Substitutions in a nanobody against a DUF2849 domain protein

A tryptophan on one of the target's strands was the landmark of this site, with another strand segment and a short helix close by. The target was a DUF2849 domain-containing protein from Alphaproteobacteria, and the binder was a nanobody (VHH). Nothing was measured in a lab: every structure and outcome here was computed.

Target sequence: MPAKSVTANRLSDGTVVYLTPGGGWSEYVREADWREDKEEQQALLERGEADVARSIVLDAYLIDVAIGEDGTPWPTRNREVIRSLGPTTRLDLGKQAELEG

Starting nanobody: QLQLVESGGGLVQAGGSLRLSCTASGSVFIQGWFRQGPGKEREFVAYIIVIAGITYYADSVKGRFTISRDNAKNTLYLQMNSLKSEDTAVYYCAARYIEGTYLKDVWGKGTRVTVSS

This is the structural model for those sequences.
């Protein structure tokens, strides 16, 4: 029953990215497309895998997300939480780390 | 519905210390502290992403405040050291918890901290 999004790594620079509703890839998980239905999740994954075949990204796979009150997806598994925060030397605030009231 | 119960507020002299507690009635995904000083907007203080153990602090409290969690008690702590008059505020515990597909936000009622000079 969890919602899922597709993540991958951008081929050009290795950056963690997320498949968007527009069909491109974003560094920000808050912009990720997400689906609750298993058939729609599979279709979403197949869109990501097509871009693996085109050498746009590497290693597309589904991840579990929960949906915030603003409609944005948040990874719920430890590994995927860490990936979504991006690399920083301080780890204090990466590309998705801010919490707004 | 998940509930948050805060405690530990009070009156303290500048330079002193105080420890706030916030107990959640169930599992939370994010738990943290916000504060609202007199005539000011509510501002972020600190939070933890529980599963990853990753903490974040506002610049104004870095080095003076420490957030920690006792997972067995489902309780978040805020250790406040080197308190200044500008730390005077109502401190609110907040949490984000998973309910089905969605994250839900919940706020505590607040606990008052007064720092006297």
């Amino acid at each position: 029953m969890p919602a899922k999004s597709v993540t991958a790594n951008r081929l050009s620079d290795g950056t963690v990215v997320y498949l968007t509703p527009g069909g491109g890839w974003s560094e920000y998980v808050r912009e990720a497309d997400w689906r609750e239905d298993k058939e729609e999740q599979q279709a979403l994954l197949e869109r990501g895998e097509a871009d693996v075949a085109r050498s746009i990204v590497l290693d597309a796979y589904l991840i579990d997300v929960a949906i915030g009150e603003d409609g944005t997806p948040w990874p719920t598994r430890n590994r995927e939480v860490i990936r979504s925060l991006g690399p920083t030397t301080r780890l204090d605030l990466g590309k998705q780390a801010e919490l707004e009231g | 519905q998940l509930q948050l119960v805060e405690s530990g507020g009070g009156l303290v002299q500048a330079g002193g210390s105080l420890r706030l507690s916030c107990t959640a009635s169930g599992s939370v995904f994010i738990q943290g502290w916000f504060r609202q000083g007199p005539g000011k907007e509510r501002e972020f203080v600190a939070y933890i992403i529980v599963i990853a153990g990753i903490t974040y602090y506002a610049d104004s409290v870095k080095g003076r405040f420490t957030i920690s969690r006792d997972n067995a008690k489902n309780t978040l702590y805020l250790q406040m050291n080197s308190l200044k008059s500008e730390d005077t505020a109502v401190y609110y515990c907040a949490a984000r918890y998973i309910e089905g597909t969605y994250l839900k936000d919940v706020w505590g009622k607040g606990t008052r901290v007064t720092v006297s000079s």

Numbering runs sequentially along each chain, not by an antibody scheme. In the starting model, the binder's Phe29, Ile30 and Leu103 gathered around that tryptophan, Trp74. In the binder's CDR3 loop, Thr101 and Leu103 made backbone hydrogen bonds with target Ile67, much as neighbouring strands do in a sheet. Binder Ile49 and Ile51 lay against the target helix at Val81 and Asn78, while framework residues Phe34 and Tyr47 met target Leu99 and Ala97.

Trial 1. R96H replaced an arginine at the base of CDR3 that only grazed target Trp74, Leu99 and Glu100. The substitution was predicted to be strongly deleterious. No reliable binding pose emerged, so there were no new contacts to inspect. Histidine is shorter and mostly uncharged, which suggested that reach or positive charge mattered here.

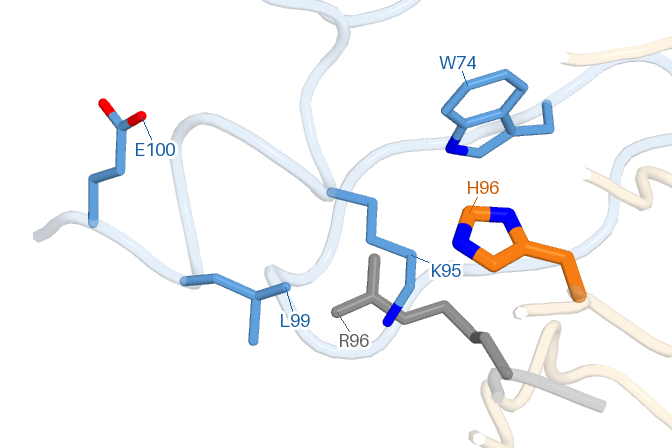
R96H is shown with the old side chain in gray, the new one in orange, and target Trp74, Leu99 and Glu100 in blue. These views use one predicted model apiece and draw its polar contacts as dashes; the text follows the consensus of the predictions, so the two can differ.

Trial 2. A52L and Y56I were made together. Binder Ala52 had brushed target Asn78 and Val81, and Tyr56 had rested on target Asp92 and Leu93. The prediction for the pair was strongly deleterious, and the nanobody could not be placed with confidence. Leucine may have crowded the helix, or isoleucine may have fitted poorly at 56, but the effects could not be separated.

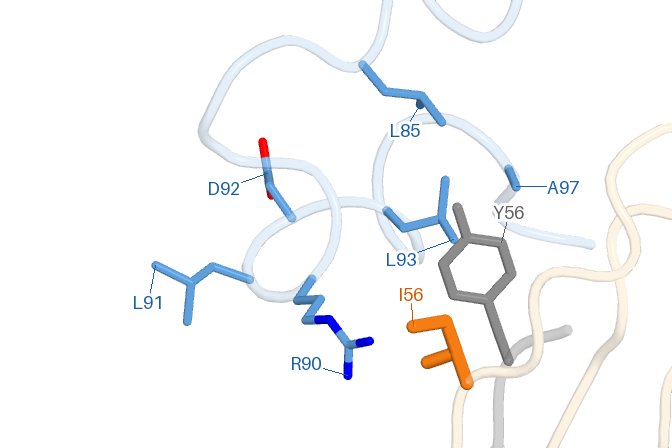
Y56I is shown with target Leu85, Asp92, Leu93 and Ala97.

Trial 3. R96E reversed the charge of the binder arginine that skimmed target Trp74, Leu99 and Glu100. It was predicted to be severely deleterious and gave no dependable complex. The target carried both Glu98 and Glu100 in this stretch, so repulsion of an added carboxylate was a reasonable guess.

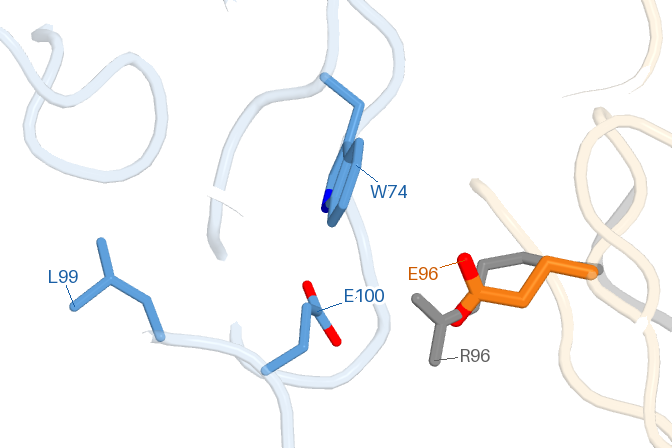
R96E appears beside target Trp74, Leu99 and Glu100.

Trial 4. K104R exchanged one positive side chain for another where the binder made only glancing contact with target Glu69. The predicted effect was neutral, and the starting design remained the running best. The pose shifted and Arg104 found no lasting partner, so this side chain probably contributed little directly.

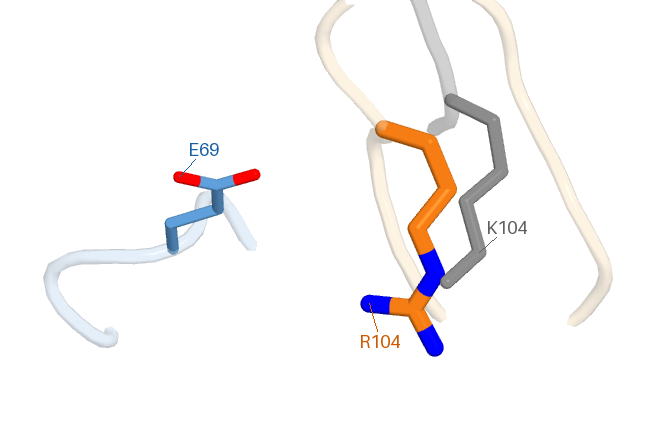
K104R is drawn with target Glu69.

Trial 5. F29Y came with T101V. Binder Phe29 had leaned on target Trp74, Thr76 and Val81, while Thr101 had touched and hydrogen-bonded to target Glu36. Together they were predicted to be neutral and were not kept. Tyr29 stayed on Trp74 and bonded to the backbone of target Pro75, and Val101 met target Pro2 and Glu36 with its backbone bond to Ile67 intact. Binder Ile51 gained target Arg77, but Ile49 and Ile54 left target Val81 and Leu85, so gains and losses may have cancelled.

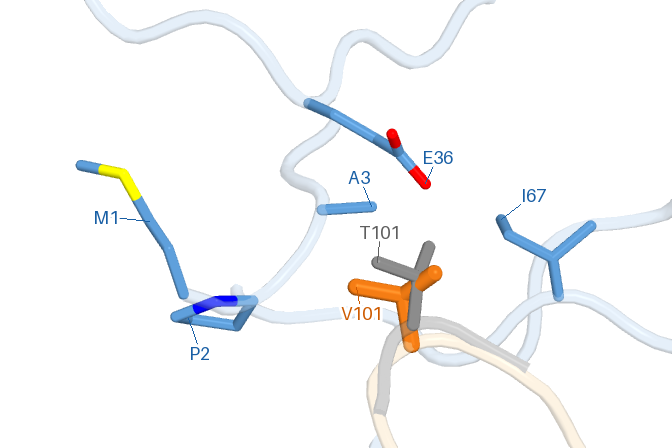
T101V is shown among target Pro2, Glu36 and Ile67.

Trial 6. A52V added two methyl groups to the binder alanine that scarcely reached target Asn78 and Val81. This was predicted to be beneficial and became the running best. Val52 settled against Asn78, Val81 and Ile82 on one face of the target helix, although binder Ile54 lost target Leu85. A compact branched side chain probably filled space that alanine had left empty.

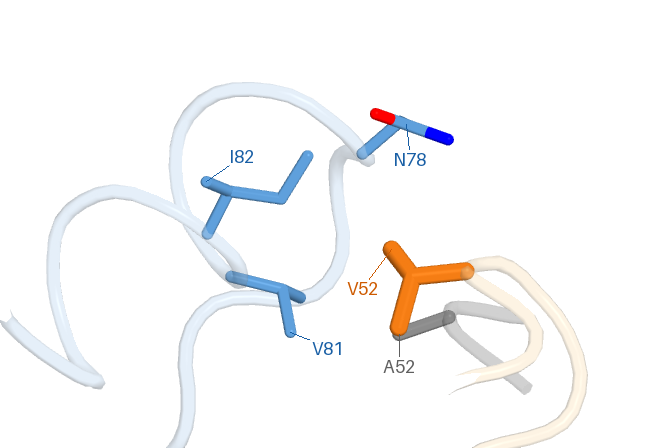
A52V is shown with target Asn78, Val81 and Ile82.

Trial 7. R96F put an aromatic ring in place of binder Arg96, which in the running best lay on target Trp74. It was predicted to be deleterious and was dropped. Phe96 contacted target Gln96 instead, and the pose moved. Binder Thr101 gained a hydrogen bond to the backbone of target Met1, but Leu103 lost target Ala66 and Gly68, and Asp105 lost its backbone bond to target Glu69. The rigid, uncharged ring seemed to unsettle CDR3.

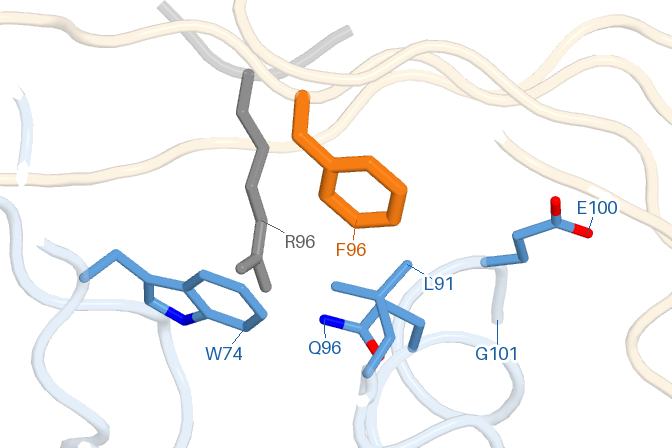
R96F appears with target Trp74, Gln96 and Glu100.

Trial 8. T101I removed the hydroxyl of binder Thr101, which had hydrogen-bonded to target Glu36 while its backbone paired with Ile67. The prediction was beneficial, and Ile101 joined Val52 in the running best. Isoleucine kept the backbone pairing and covered target Pro2, Ala3 and Glu36, while binder Leu103 lost target Gly68. The extra nonpolar contact with the target's N-terminus apparently outweighed the lost hydrogen bond.

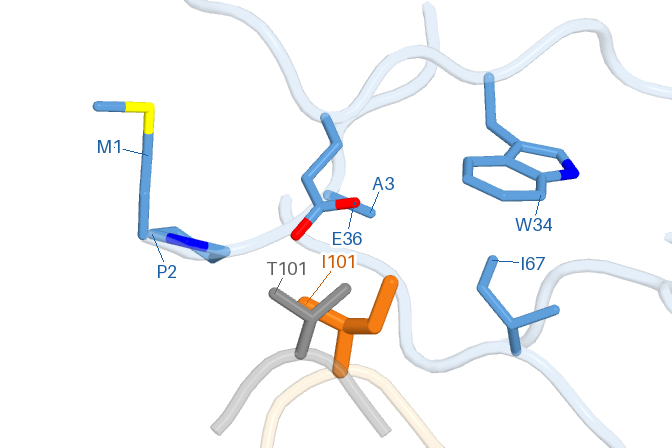
T101I is drawn with target Pro2, Ala3, Glu36 and Ile67.

Trial 9. I101Y placed a tyrosine where binder Ile101 had sat against target Pro2, Ala3 and Glu36. A strongly deleterious effect was predicted, and no trustworthy pose remained. The ring may have been too large to fit while the backbone stayed paired with target Ile67.

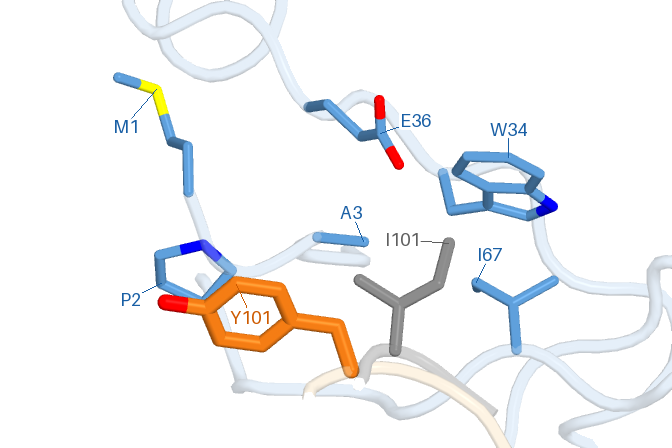
I101Y is shown near target Pro2, Trp34, Glu36 and Ile67.

Trial 10. L103G removed the side chain of binder Leu103, which touched target Ala66 and Trp74 and shared a backbone bond with Ile67. This was predicted to be highly deleterious, leaving the complex without a convincing arrangement. Glycine can still form backbone bonds, so the likelier causes were lost hydrophobic contact and a floppier loop.

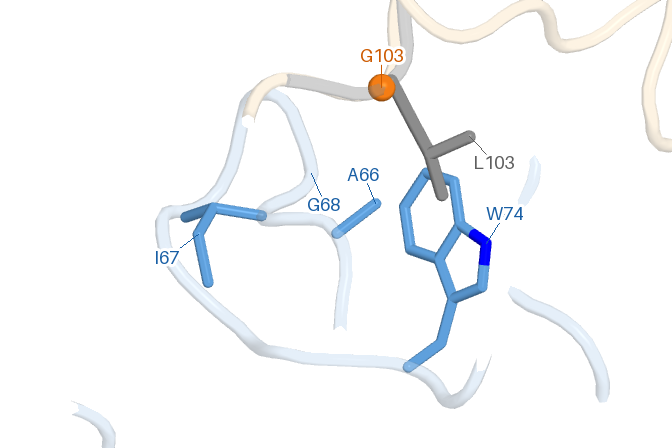
L103G is shown with target Ala66, Ile67, Gly68 and Trp74.

Trial 11. F29Y was paired with D105S. Binder Phe29 lay on target Thr76 and Val81, and Asp105 made a backbone hydrogen bond with target Glu69 while holding its own negative charge close to that residue. The pair was predicted to be beneficial, and both were carried forward. Tyr29 met target Trp74 and bonded to the Pro75 backbone, and Ser105 kept the backbone bond without the like charge. Binder Ile101 and Leu103 lost target Ala3 and Ala66, respectively. Relief of repulsion and the new hydrogen bond were both plausible reasons, but neither substitution was tested alone.

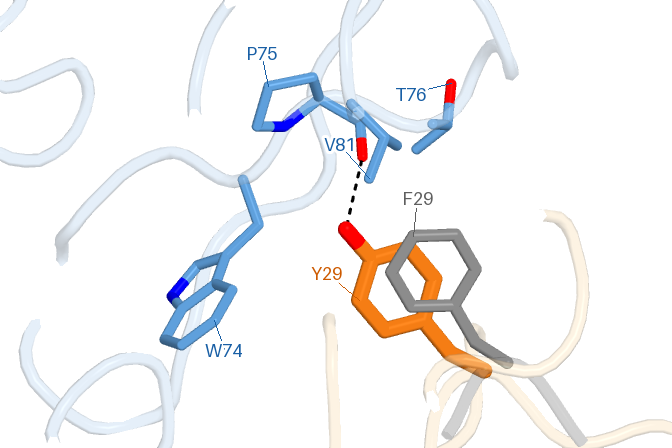
F29Y appears with target Trp74, Pro75, Thr76 and Val81.

Trial 12. Y56S took the ring off binder Tyr56, which by then only brushed target Leu85. It came out neutral in the prediction, so the tyrosine stayed. Ser56 had no persistent target contact, while binder Ile30 and Phe34 picked up target Leu99. The ring seemed dispensable in this background.

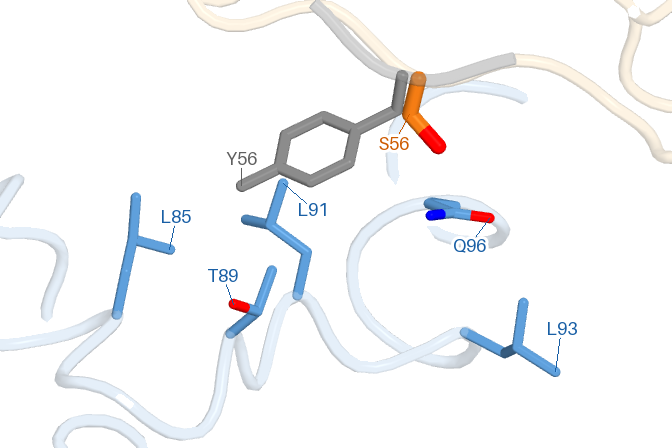
Y56S is drawn with target Leu85, Leu91 and Leu93.

Trial 13. Y47W and I101K were combined. Binder Tyr47 had rested on target Ala97, and Ile101 on target Pro2 and Glu36. The combination was predicted to be strongly deleterious. Trp47 still touched Ala97, Lys101 formed a salt bridge with Glu36 and kept the backbone pairing, and binder Phe34 and Arg96 gained target Leu99. These contacts did not explain so large a drop. Losing Pro2 or accommodating the bulky tryptophan might have contributed, but neither substitution could be singled out.

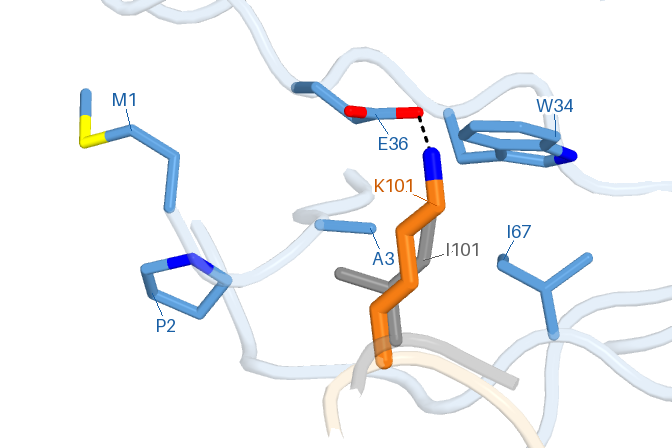
I101K is shown among target Pro2, Ala3, Glu36 and Ile67.

Trial 14. R96K substituted lysine for the binder arginine, which now lay against target Trp74 and Gln96. Predicted to be beneficial, it entered the running best. Lys96 contacted both Trp74 and Leu99 of the target, and binder Phe34 also gained Leu99. The slimmer side chain probably fitted better between those two hydrophobic residues while keeping a positive charge near the acidic tail, though no salt bridge was seen.

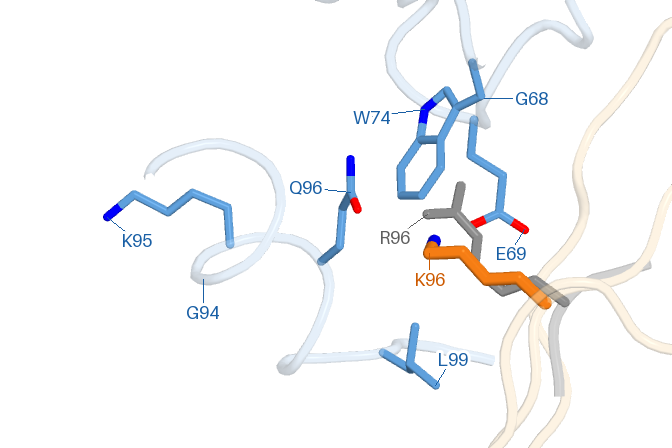
R96K appears with target Trp74, Gln96 and Leu99.

Trial 15. L103E introduced a carboxylate at binder Leu103, which touched target Trp74 and paired with the Ile67 backbone. The predicted outcome was severely deleterious, with no reliable placement of the nanobody. As with glycine, the loss of a nonpolar partner for Trp74 was a likely cause, perhaps compounded by the cost of burying a charge.

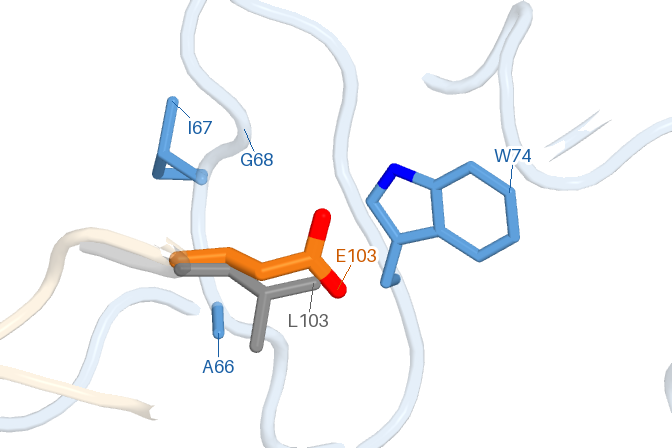
L103E is drawn beside target Ala66, Ile67 and Trp74.

Trial 16. K96E swapped an acid for the binder lysine that touched target Trp74 and Leu99. It was predicted to be strongly deleterious, and the lysine was retained. Glu96 only grazed target Glu98, binder Ile30 came off Trp74, and Ser105 lost a hydrogen bond to target Glu69. Lost packing and repulsion from the acidic tail offered an explanation consistent with R96E.

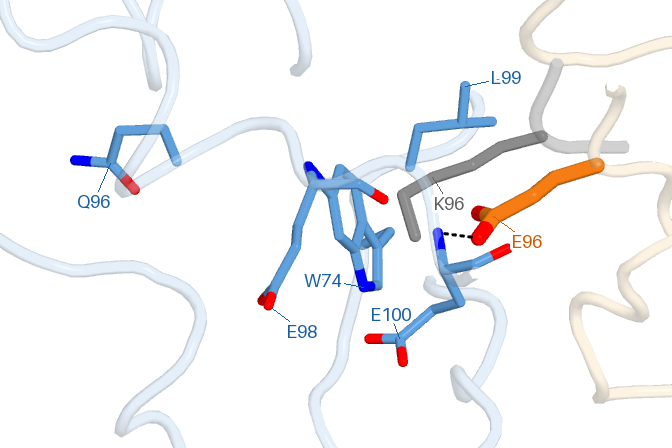
K96E is shown with target Trp74, Glu98, Leu99 and Glu100.

The best design overall carried F29Y, A52V, R96K, T101I and D105S. It was predicted to be far better than the starting nanobody, and its interface was modelled with confidence.

Final nanobody: QLQLVESGGGLVQAGGSLRLSCTASGSVYIQGWFRQGPGKEREFVAYIIVIVGITYYADSVKGRFTISRDNAKNTLYLQMNSLKSEDTAVYYCAAKYIEGIYLKSVWGKGTRVTVSS

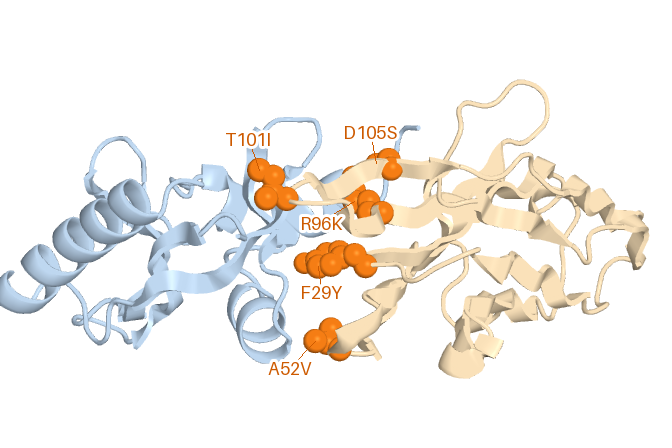
The whole final complex is shown with the target in pale blue, the binder in pale orange, and the side chains that differ from the start as orange spheres.

The predictions favored a binder whose CDR3 backbone paired with target Ile67 through positions 101 and 103, and which surrounded target Trp74 with Tyr29, Ile30, Lys96 and Leu103. Position 103 called for its hydrophobic leucine, and 101 did best with a medium-sized branched isoleucine against target Pro2 and Glu36. At 96, a long, flexible, positive side chain was preferred, with lysine ahead of arginine.

Around that core, the models favored a small branched valine at binder position 52, next to Ile51 on the target helix, while binder Phe34, Ala94, Lys96 and Trp107 enclosed target Leu99. Tyrosine at 29 and an uncharged serine at 105, facing target Glu69, were supported only as a pair. Serine at 56 and arginine at 104 made little difference. The binder changes to avoid, as predicted, were glutamate, histidine or phenylalanine at 96, glycine or glutamate at 103, a bulky tyrosine at 101, and the combinations A52L with Y56I and Y47W with I101K.